Side-chain swaps in a nanobody against an Rha family regulator

The target is an Rha family transcriptional regulator from Alcaligenaceae.

Target sequence: MHDSKLIDALGGTVEVAELCELTTGAVSQWRINGIPKGWKRFFRSHRPDVYQAWEGSMLPSQTMGPPAAGRNHA

Starting nanobody, numbered sequentially along the chain: EVKLVESGGGLVQPGGSLRLSCAASGSTGRFHLMGWYRQTPGKQRDLVADISLRGSSGYGDSVKGRFTISRDNTKNTVYLQMNSLKPEDTAVYYCYGMDSRNGEYWGQGTQVTVSS

This is the structural model for those sequences.
Amino acid sequence: MHDSKLIDALGGTVEVAELCELTTGAVSQWRINGIPKGWKRFFRSHRPDVYQAWEGSMLPSQTMGPPAAGRNHA
Amino acid sequence: EVKLVESGGGLVQPGGSLRLSCAASGSTGRFHLMGWYRQTPGKQRDLVADISLRGSSGYGDSVKGRFTISRDNTKNTVYLQMNSLKPEDTAVYYCYGMDSRNGEYWGQGTQVTVSS
């Protein structure tokens, strides 16, 4: 997962912290631990152009990304 | 224990309106992100709308301009005003919350049916 690259594409740690209304420390932790799924969905809805460009820049080796795993029943 | 409880679903005619509510109860802390997702049988849950703690909102493309999300932080409650409802809005609507530790919480779902 290249979540640190998404943070950069959104404008870096400070910009993302402002968008999410969180501390820069919290967003810096995401570079290590990954962006929480709920915040990824937030970025998709709020910055769809950036999110789609980042998603498309990942290796497209017929990856069967987890579309079923992303579906929540409850 | 934290619970999210939806209300306000039901049957409505095309062009009508509904207002969904979701109250969070249980342990302390406010949700940094709250929102609504919907699901039809055989499909993935889709984002309808979400809203940050200070009120910045986002919408799915199919509902933008028709639905409005809001929240009342003093009641730990999120609302979805749904206007100009269409049959394709028929789904189970789930309340969603994410706390300060990135824990995700889901309501039990409420049925919205748009049909004449």

Every structure and binding outcome here comes from computation rather than experiment.

What happens when the nanobody takes L33T in CDR1 and D50E in CDR2? Predicted affinity decreases, so the starting design remains the baseline. Both original side chains rest against target F42, and L33 also meets target W39, but the mutant has no reliable pose. Smaller, more polar threonine may cover these rings poorly, although either swap could be responsible.

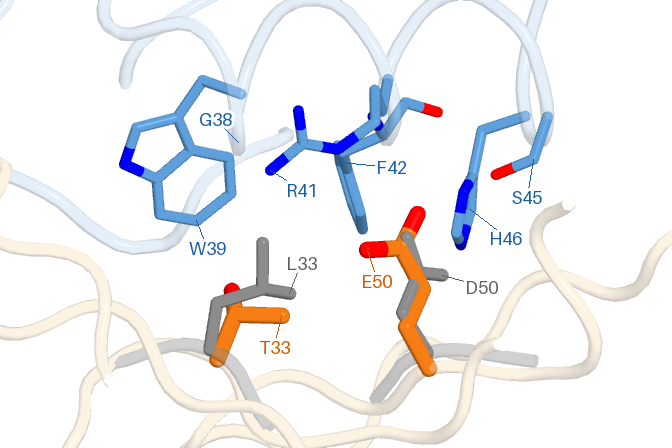
L33T and D50E, laid onto the earlier design's pose near target W39, F42 and H46, with old side chains gray, new ones orange and target residues blue. Throughout, dashed lines are the polar contacts of just the one model drawn; the description keeps to bonds found in a majority of the models.

Does E104D in CDR3 make a difference? It lowers predicted affinity and is dropped. E104 forms a salt bridge with target R41, while the mutant cannot be placed with confidence. Aspartate keeps the charge but is one carbon shorter, which suggests that reach matters too.

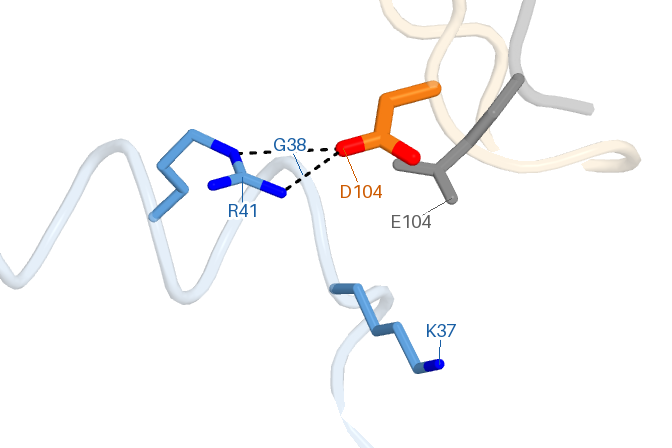
E104D near target K37, G38 and R41.

How about Y96F, also in CDR3? Predicted affinity holds steady, and the baseline stays. Y96 only grazes target G38 and R41, and F96 grazes R41, so the hydroxyl seems to contribute little. A new hydrogen bond from binder N102 to target W39 brings no evident gain.

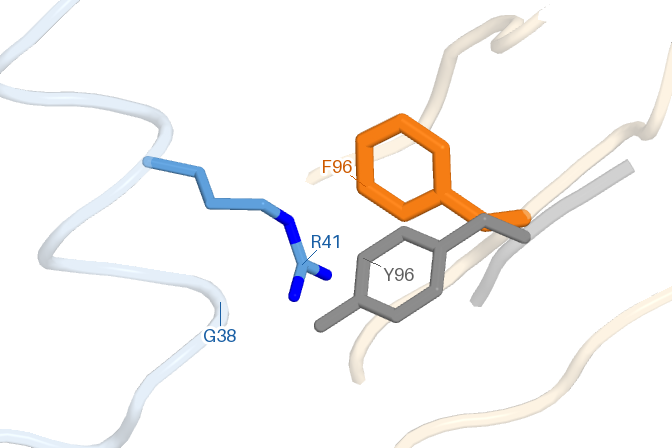
Y96F near target G38 and R41.

What comes of pairing D50R with Y96E? Predicted affinity is about the same, so neither is kept. R50 retains the contact with target F42 and adds a hydrogen bond to H46, while E96 forms a salt bridge with target R41. The pose shifts, and binder D99 gains a backbone hydrogen bond to target W39. However, binder G58 loses its bond to H46 and N102 leaves target P36, so gains and losses may cancel.

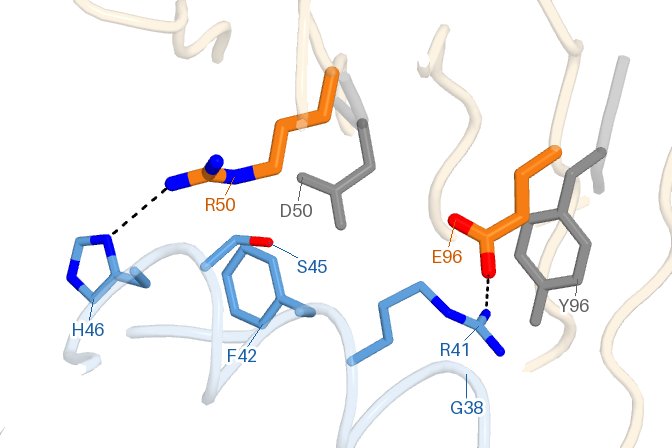
D50R and Y96E near target R41, F42 and H46.

What does E104Y do? Predicted affinity decreases, and the swap is discarded. No dependable pose emerges. Tyrosine is long enough to reach a neighbor but has no charge, so it cannot replace the salt bridge to target R41.

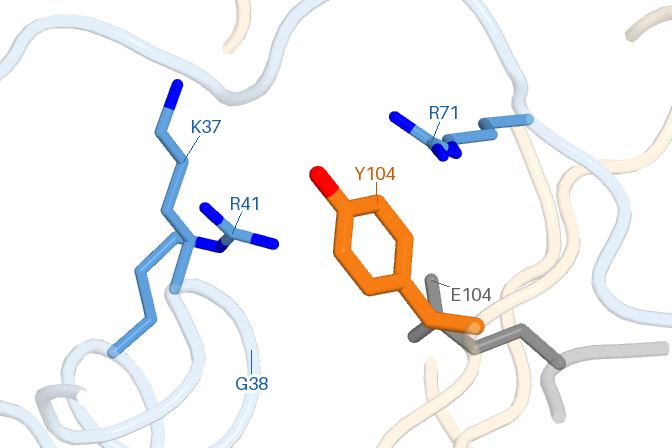
E104Y near target K37, G38 and R41.

How does S56R in CDR2 fare? Predicted affinity increases sharply, and this mutant becomes the baseline. Serine only brushes target F42 and H46. Arginine lies against target E21, forms a salt bridge with it and hydrogen-bonds to the backbone of E18. Its length and positive charge appear well suited to this acidic patch at the end of a helix.

The pose also shifts, bringing binder L47, D50 and Y96 against target S45, H46 and R41, respectively, while G58 gives up its backbone bond to H46. Some of the gain may come from this new seating.

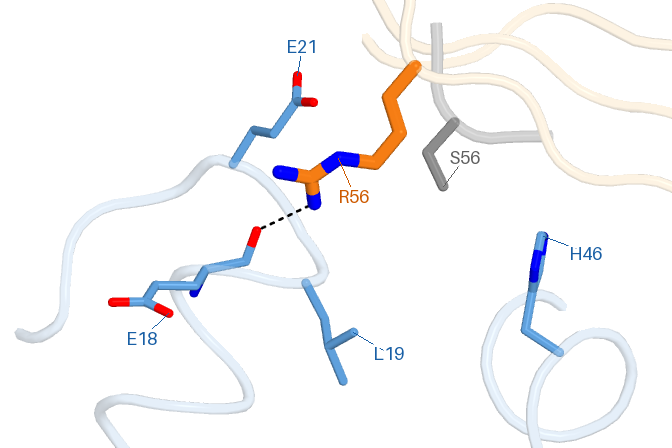
S56R near target E18, L19 and E21.

With R56 in place, what follows from Y96Q and E104Y together? Predicted affinity falls steeply, and both are rejected. In the baseline, Y96 leans on target R41, while E104 bridges to R41 and sits against target G38. The mutant yields no trustworthy pose. E104Y was already unfavorable alone, so the share due to Y96Q is unknown.

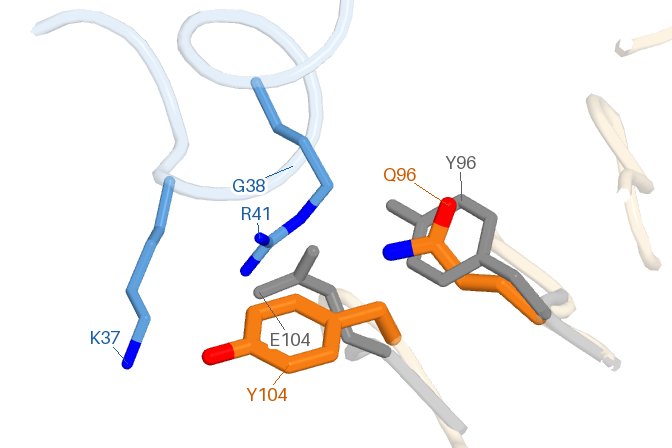
Y96Q and E104Y, laid onto the earlier design's pose near target K37, G38 and R41.

What is the effect of D50S? There is a large decrease in predicted affinity, and D50 stays. The aspartate rests against target H46 and hydrogen-bonds to it, whereas serine bonds to target S45 and the pose moves. Binder S57 picks up a backbone bond to H46, but R56 loses its salt bridge to E21 and its bond to E18, and Y96 leaves R41. Position 50 seems to help hold the arrangement those contacts need.

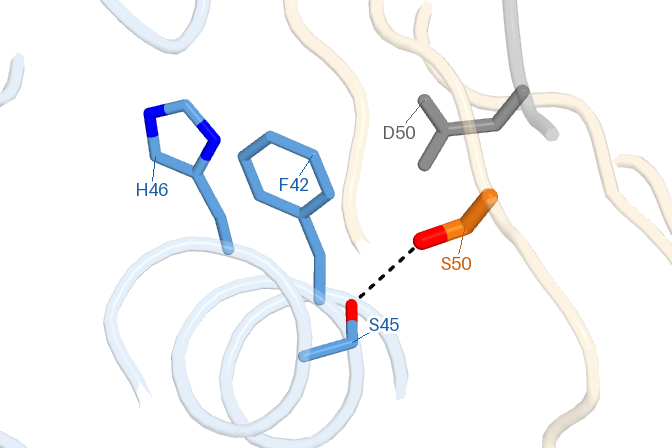
D50S near target F42, S45 and H46.

Where do H32N in CDR1 and G58N in CDR2 lead? Predicted affinity is essentially unchanged, and neither is adopted. H32 lies against target L22 and W39, which the smaller asparagine only skims. N58, meanwhile, makes fuller contact with target H46 than glycine does. The effects could offset each other, or both could be small.

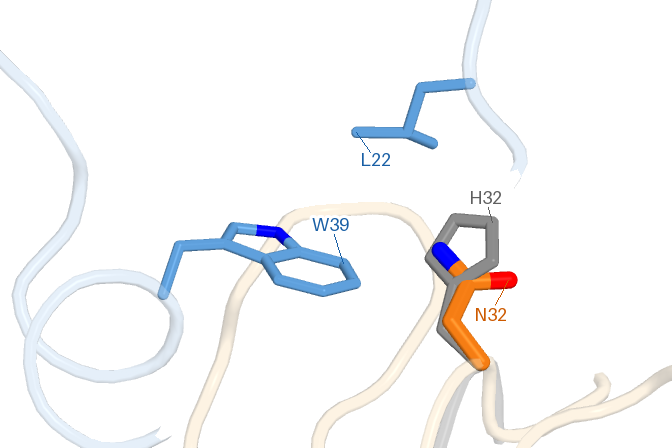
H32N near target L22 and W39.

What if the binder takes R56G? Predicted affinity decreases greatly, so arginine is retained. Glycine has no side chain to pair with target E21 or reach the E18 backbone. It only grazes target H46, and the pose shifts. Together with S56R, this points to the arginine side chain as a main anchor.

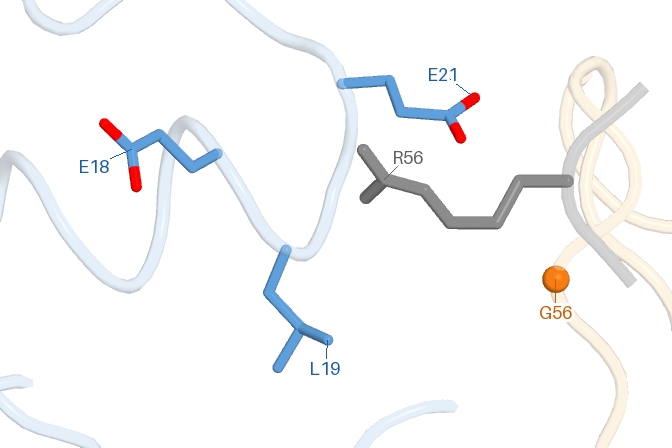
R56G near target E18, L19 and E21.

Does combining G58N with N102F in CDR3 change anything? Predicted affinity stays level, and the baseline stands. N58 again settles against target H46. N102 touches target P36 and hydrogen-bonds to W39, while phenylalanine trades that bond for nonpolar contact across L22, P36 and W39. This patch seems to accept either chemistry.

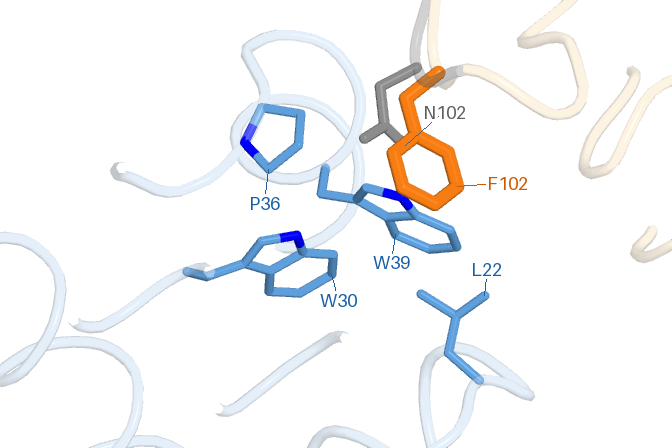
N102F near target L22, P36 and W39, with the old binder laid onto the new pose.

And H32N by itself? Predicted affinity shows no real change, so H32 stays. Its contact with target L22 and W39 dwindles to a light touch on L22. The histidine ring therefore appears to add little, and G58N probably had no sizable loss to offset in the earlier pair.

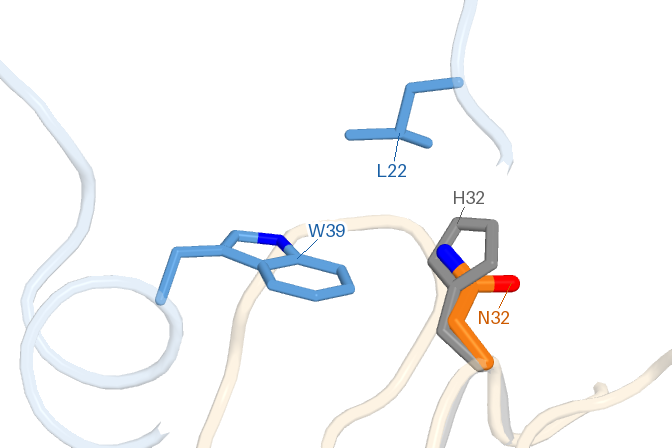
H32N near target L22 and W39.

How does the binder respond to E104T? Predicted affinity goes down, and the swap is left behind. Short, neutral threonine makes no salt bridge with target R41 and scarcely reaches G38. As with aspartate and tyrosine, it seems that glutamate's combination of length and charge is what is missing.

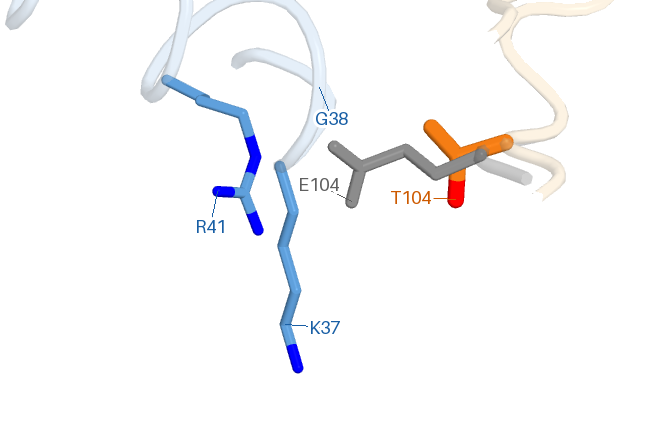
E104T near target K37, G38 and R41.

What about D50H? The decrease in predicted affinity is large, and the baseline is unchanged. Histidine lies against target F42, giving up aspartate's hydrogen bond and contact with H46. Binder L53 gains a backbone bond to target E21, but R56 loses its salt bridge there and Y96 loses R41. The same losses follow D50S, suggesting that the link to H46 supports other parts of the interface.

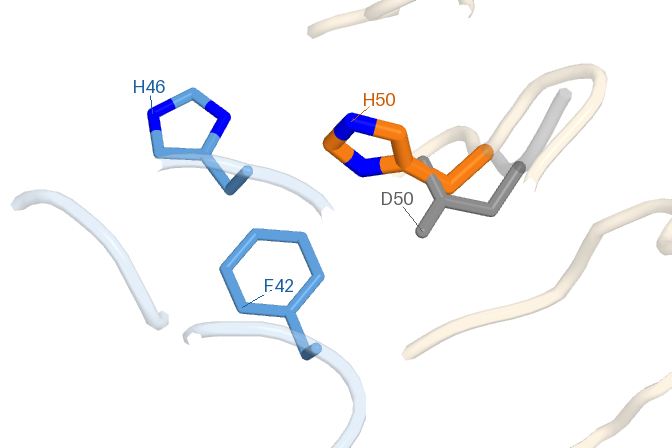
D50H near target F42 and H46.

What do M98L and E104A do together in CDR3? Predicted affinity drops sharply, and neither goes forward. M98 normally lies across target G38 and W39, but the mutant's placement is too uncertain to read contacts from. Alanine cannot form the salt bridge to target R41, a likely cost. Whether branched leucine can stand in for flexible methionine remains open.

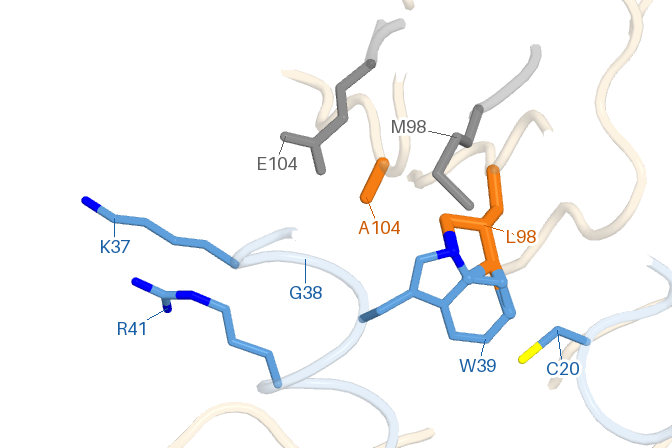
M98L and E104A near target G38, W39 and R41.

How do D50Y and Y96W fare as a pair? Predicted affinity decreases substantially, and both are set aside. Y50 meets target F42 and H46 without the hydrogen bond, and W96 contacts F42 where Y96 contacted R41. Binder Q44 gains a hydrogen bond to target R44, while L47 and S52 gain contact with F42 and E21, respectively. These additions apparently cannot replace what is lost, though the two swaps cannot be judged separately.

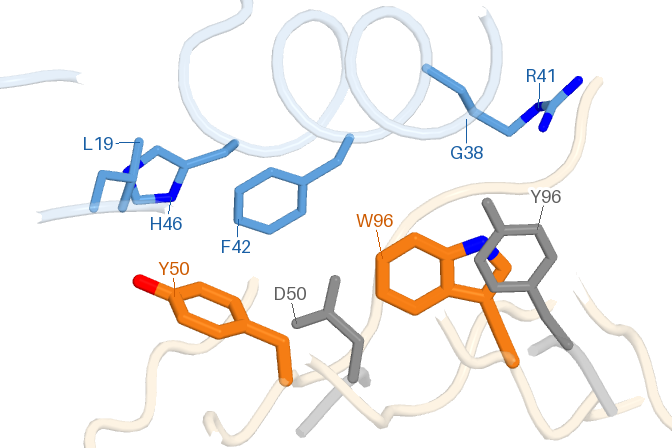
D50Y and Y96W near target R41, F42 and H46.

What results from H32R in CDR1 with S52F in CDR2? Predicted affinity increases, and the mutant becomes the baseline. R32 meets target L22 and W39, as histidine did. F52 exchanges serine's hydrogen bond to target E21 for broad contact with C20, E21, W39 and F42. Binder N102 gains packing against W39, while R54 leaves E21 and R56 loses its bond to the E18 backbone. Covering a largely nonpolar patch with a ring is a plausible benefit, but neither swap is tested alone.

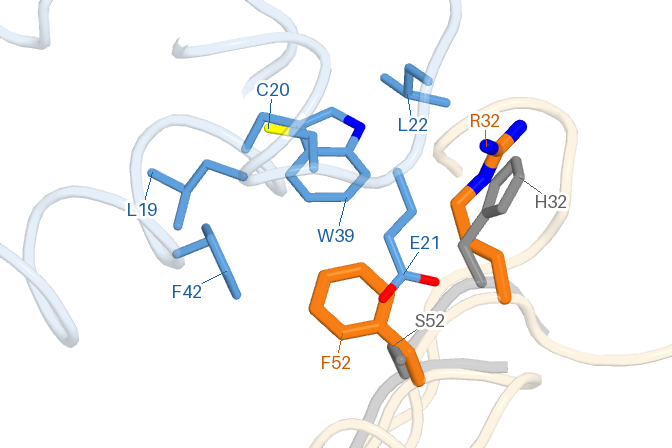
H32R and S52F near target C20, E21, L22, W39 and F42.

What happens with R32Q and L33K in CDR1? Predicted affinity decreases steeply, so both are dropped. Q32 keeps contact with target L22 and W39 and adds a hydrogen bond to the E21 backbone. K33 meets target W39 as well as leucine's partner, F42. Binder Y37, R54 and D99 also gain contacts, but L47 loses target S45 and H46, and D50 loses its bond to H46. Those losses, or the cost of placing lysine's charge against nonpolar rings, may explain the result.

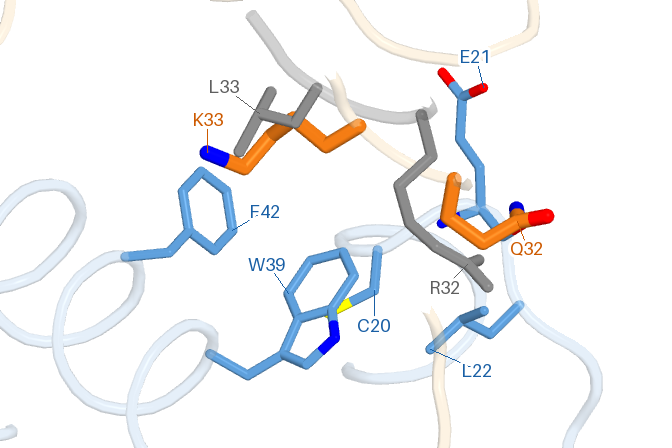
R32Q and L33K near target E21, L22, W39 and F42.

The best design overall carries H32R, S52F and S56R. Its modelled interface is confident, and its predicted affinity is far above that of the start.

Final sequence: EVKLVESGGGLVQPGGSLRLSCAASGSTGRFRLMGWYRQTPGKQRDLVADIFLRGRSGYGDSVKGRFTISRDNTKNTVYLQMNSLKPEDTAVYYCYGMDSRNGEYWGQGTQVTVSS

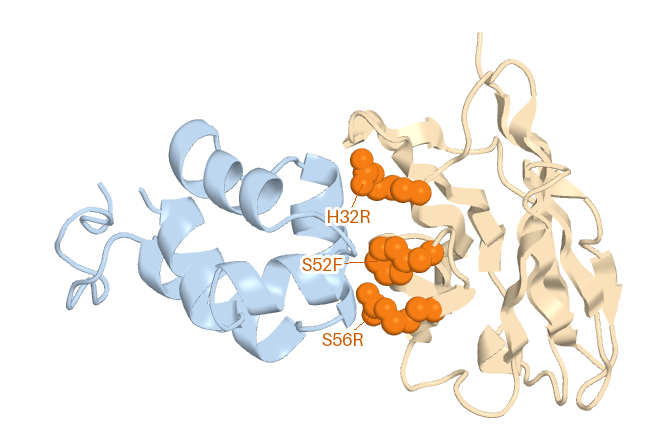
The whole final complex, with the target pale blue, the binder pale orange and the side chains that differ from the start as orange spheres.

For this target, the predictions favor charged anchors around a nonpolar center. Binder position 56 is best served by arginine, which pairs with target E21 and, in the final model, bonds to the L19 backbone. Position 104 favors glutamate for its reach to target R41, which binder Y37, Y96 and W106 also contact. Position 50 favors a hydrogen bond to target H46, supplied by aspartate, with L47 packed nearby.

Between the anchors, binder L33, F52 and M98 cover the surface around target W39 and F42. The support for F52 comes jointly with R32, and L33 and M98 are changed only in pairs, so their individual roles are less certain. Positions 32, 58 and 102 appear more tolerant.

The predictions argue against shortening or neutralizing E104, removing the side chain at 56, or breaking the link from position 50 to H46. Polar replacements at 33 also look risky. Extra contacts bring no predicted benefit in these mutants when they come at the expense of the anchors.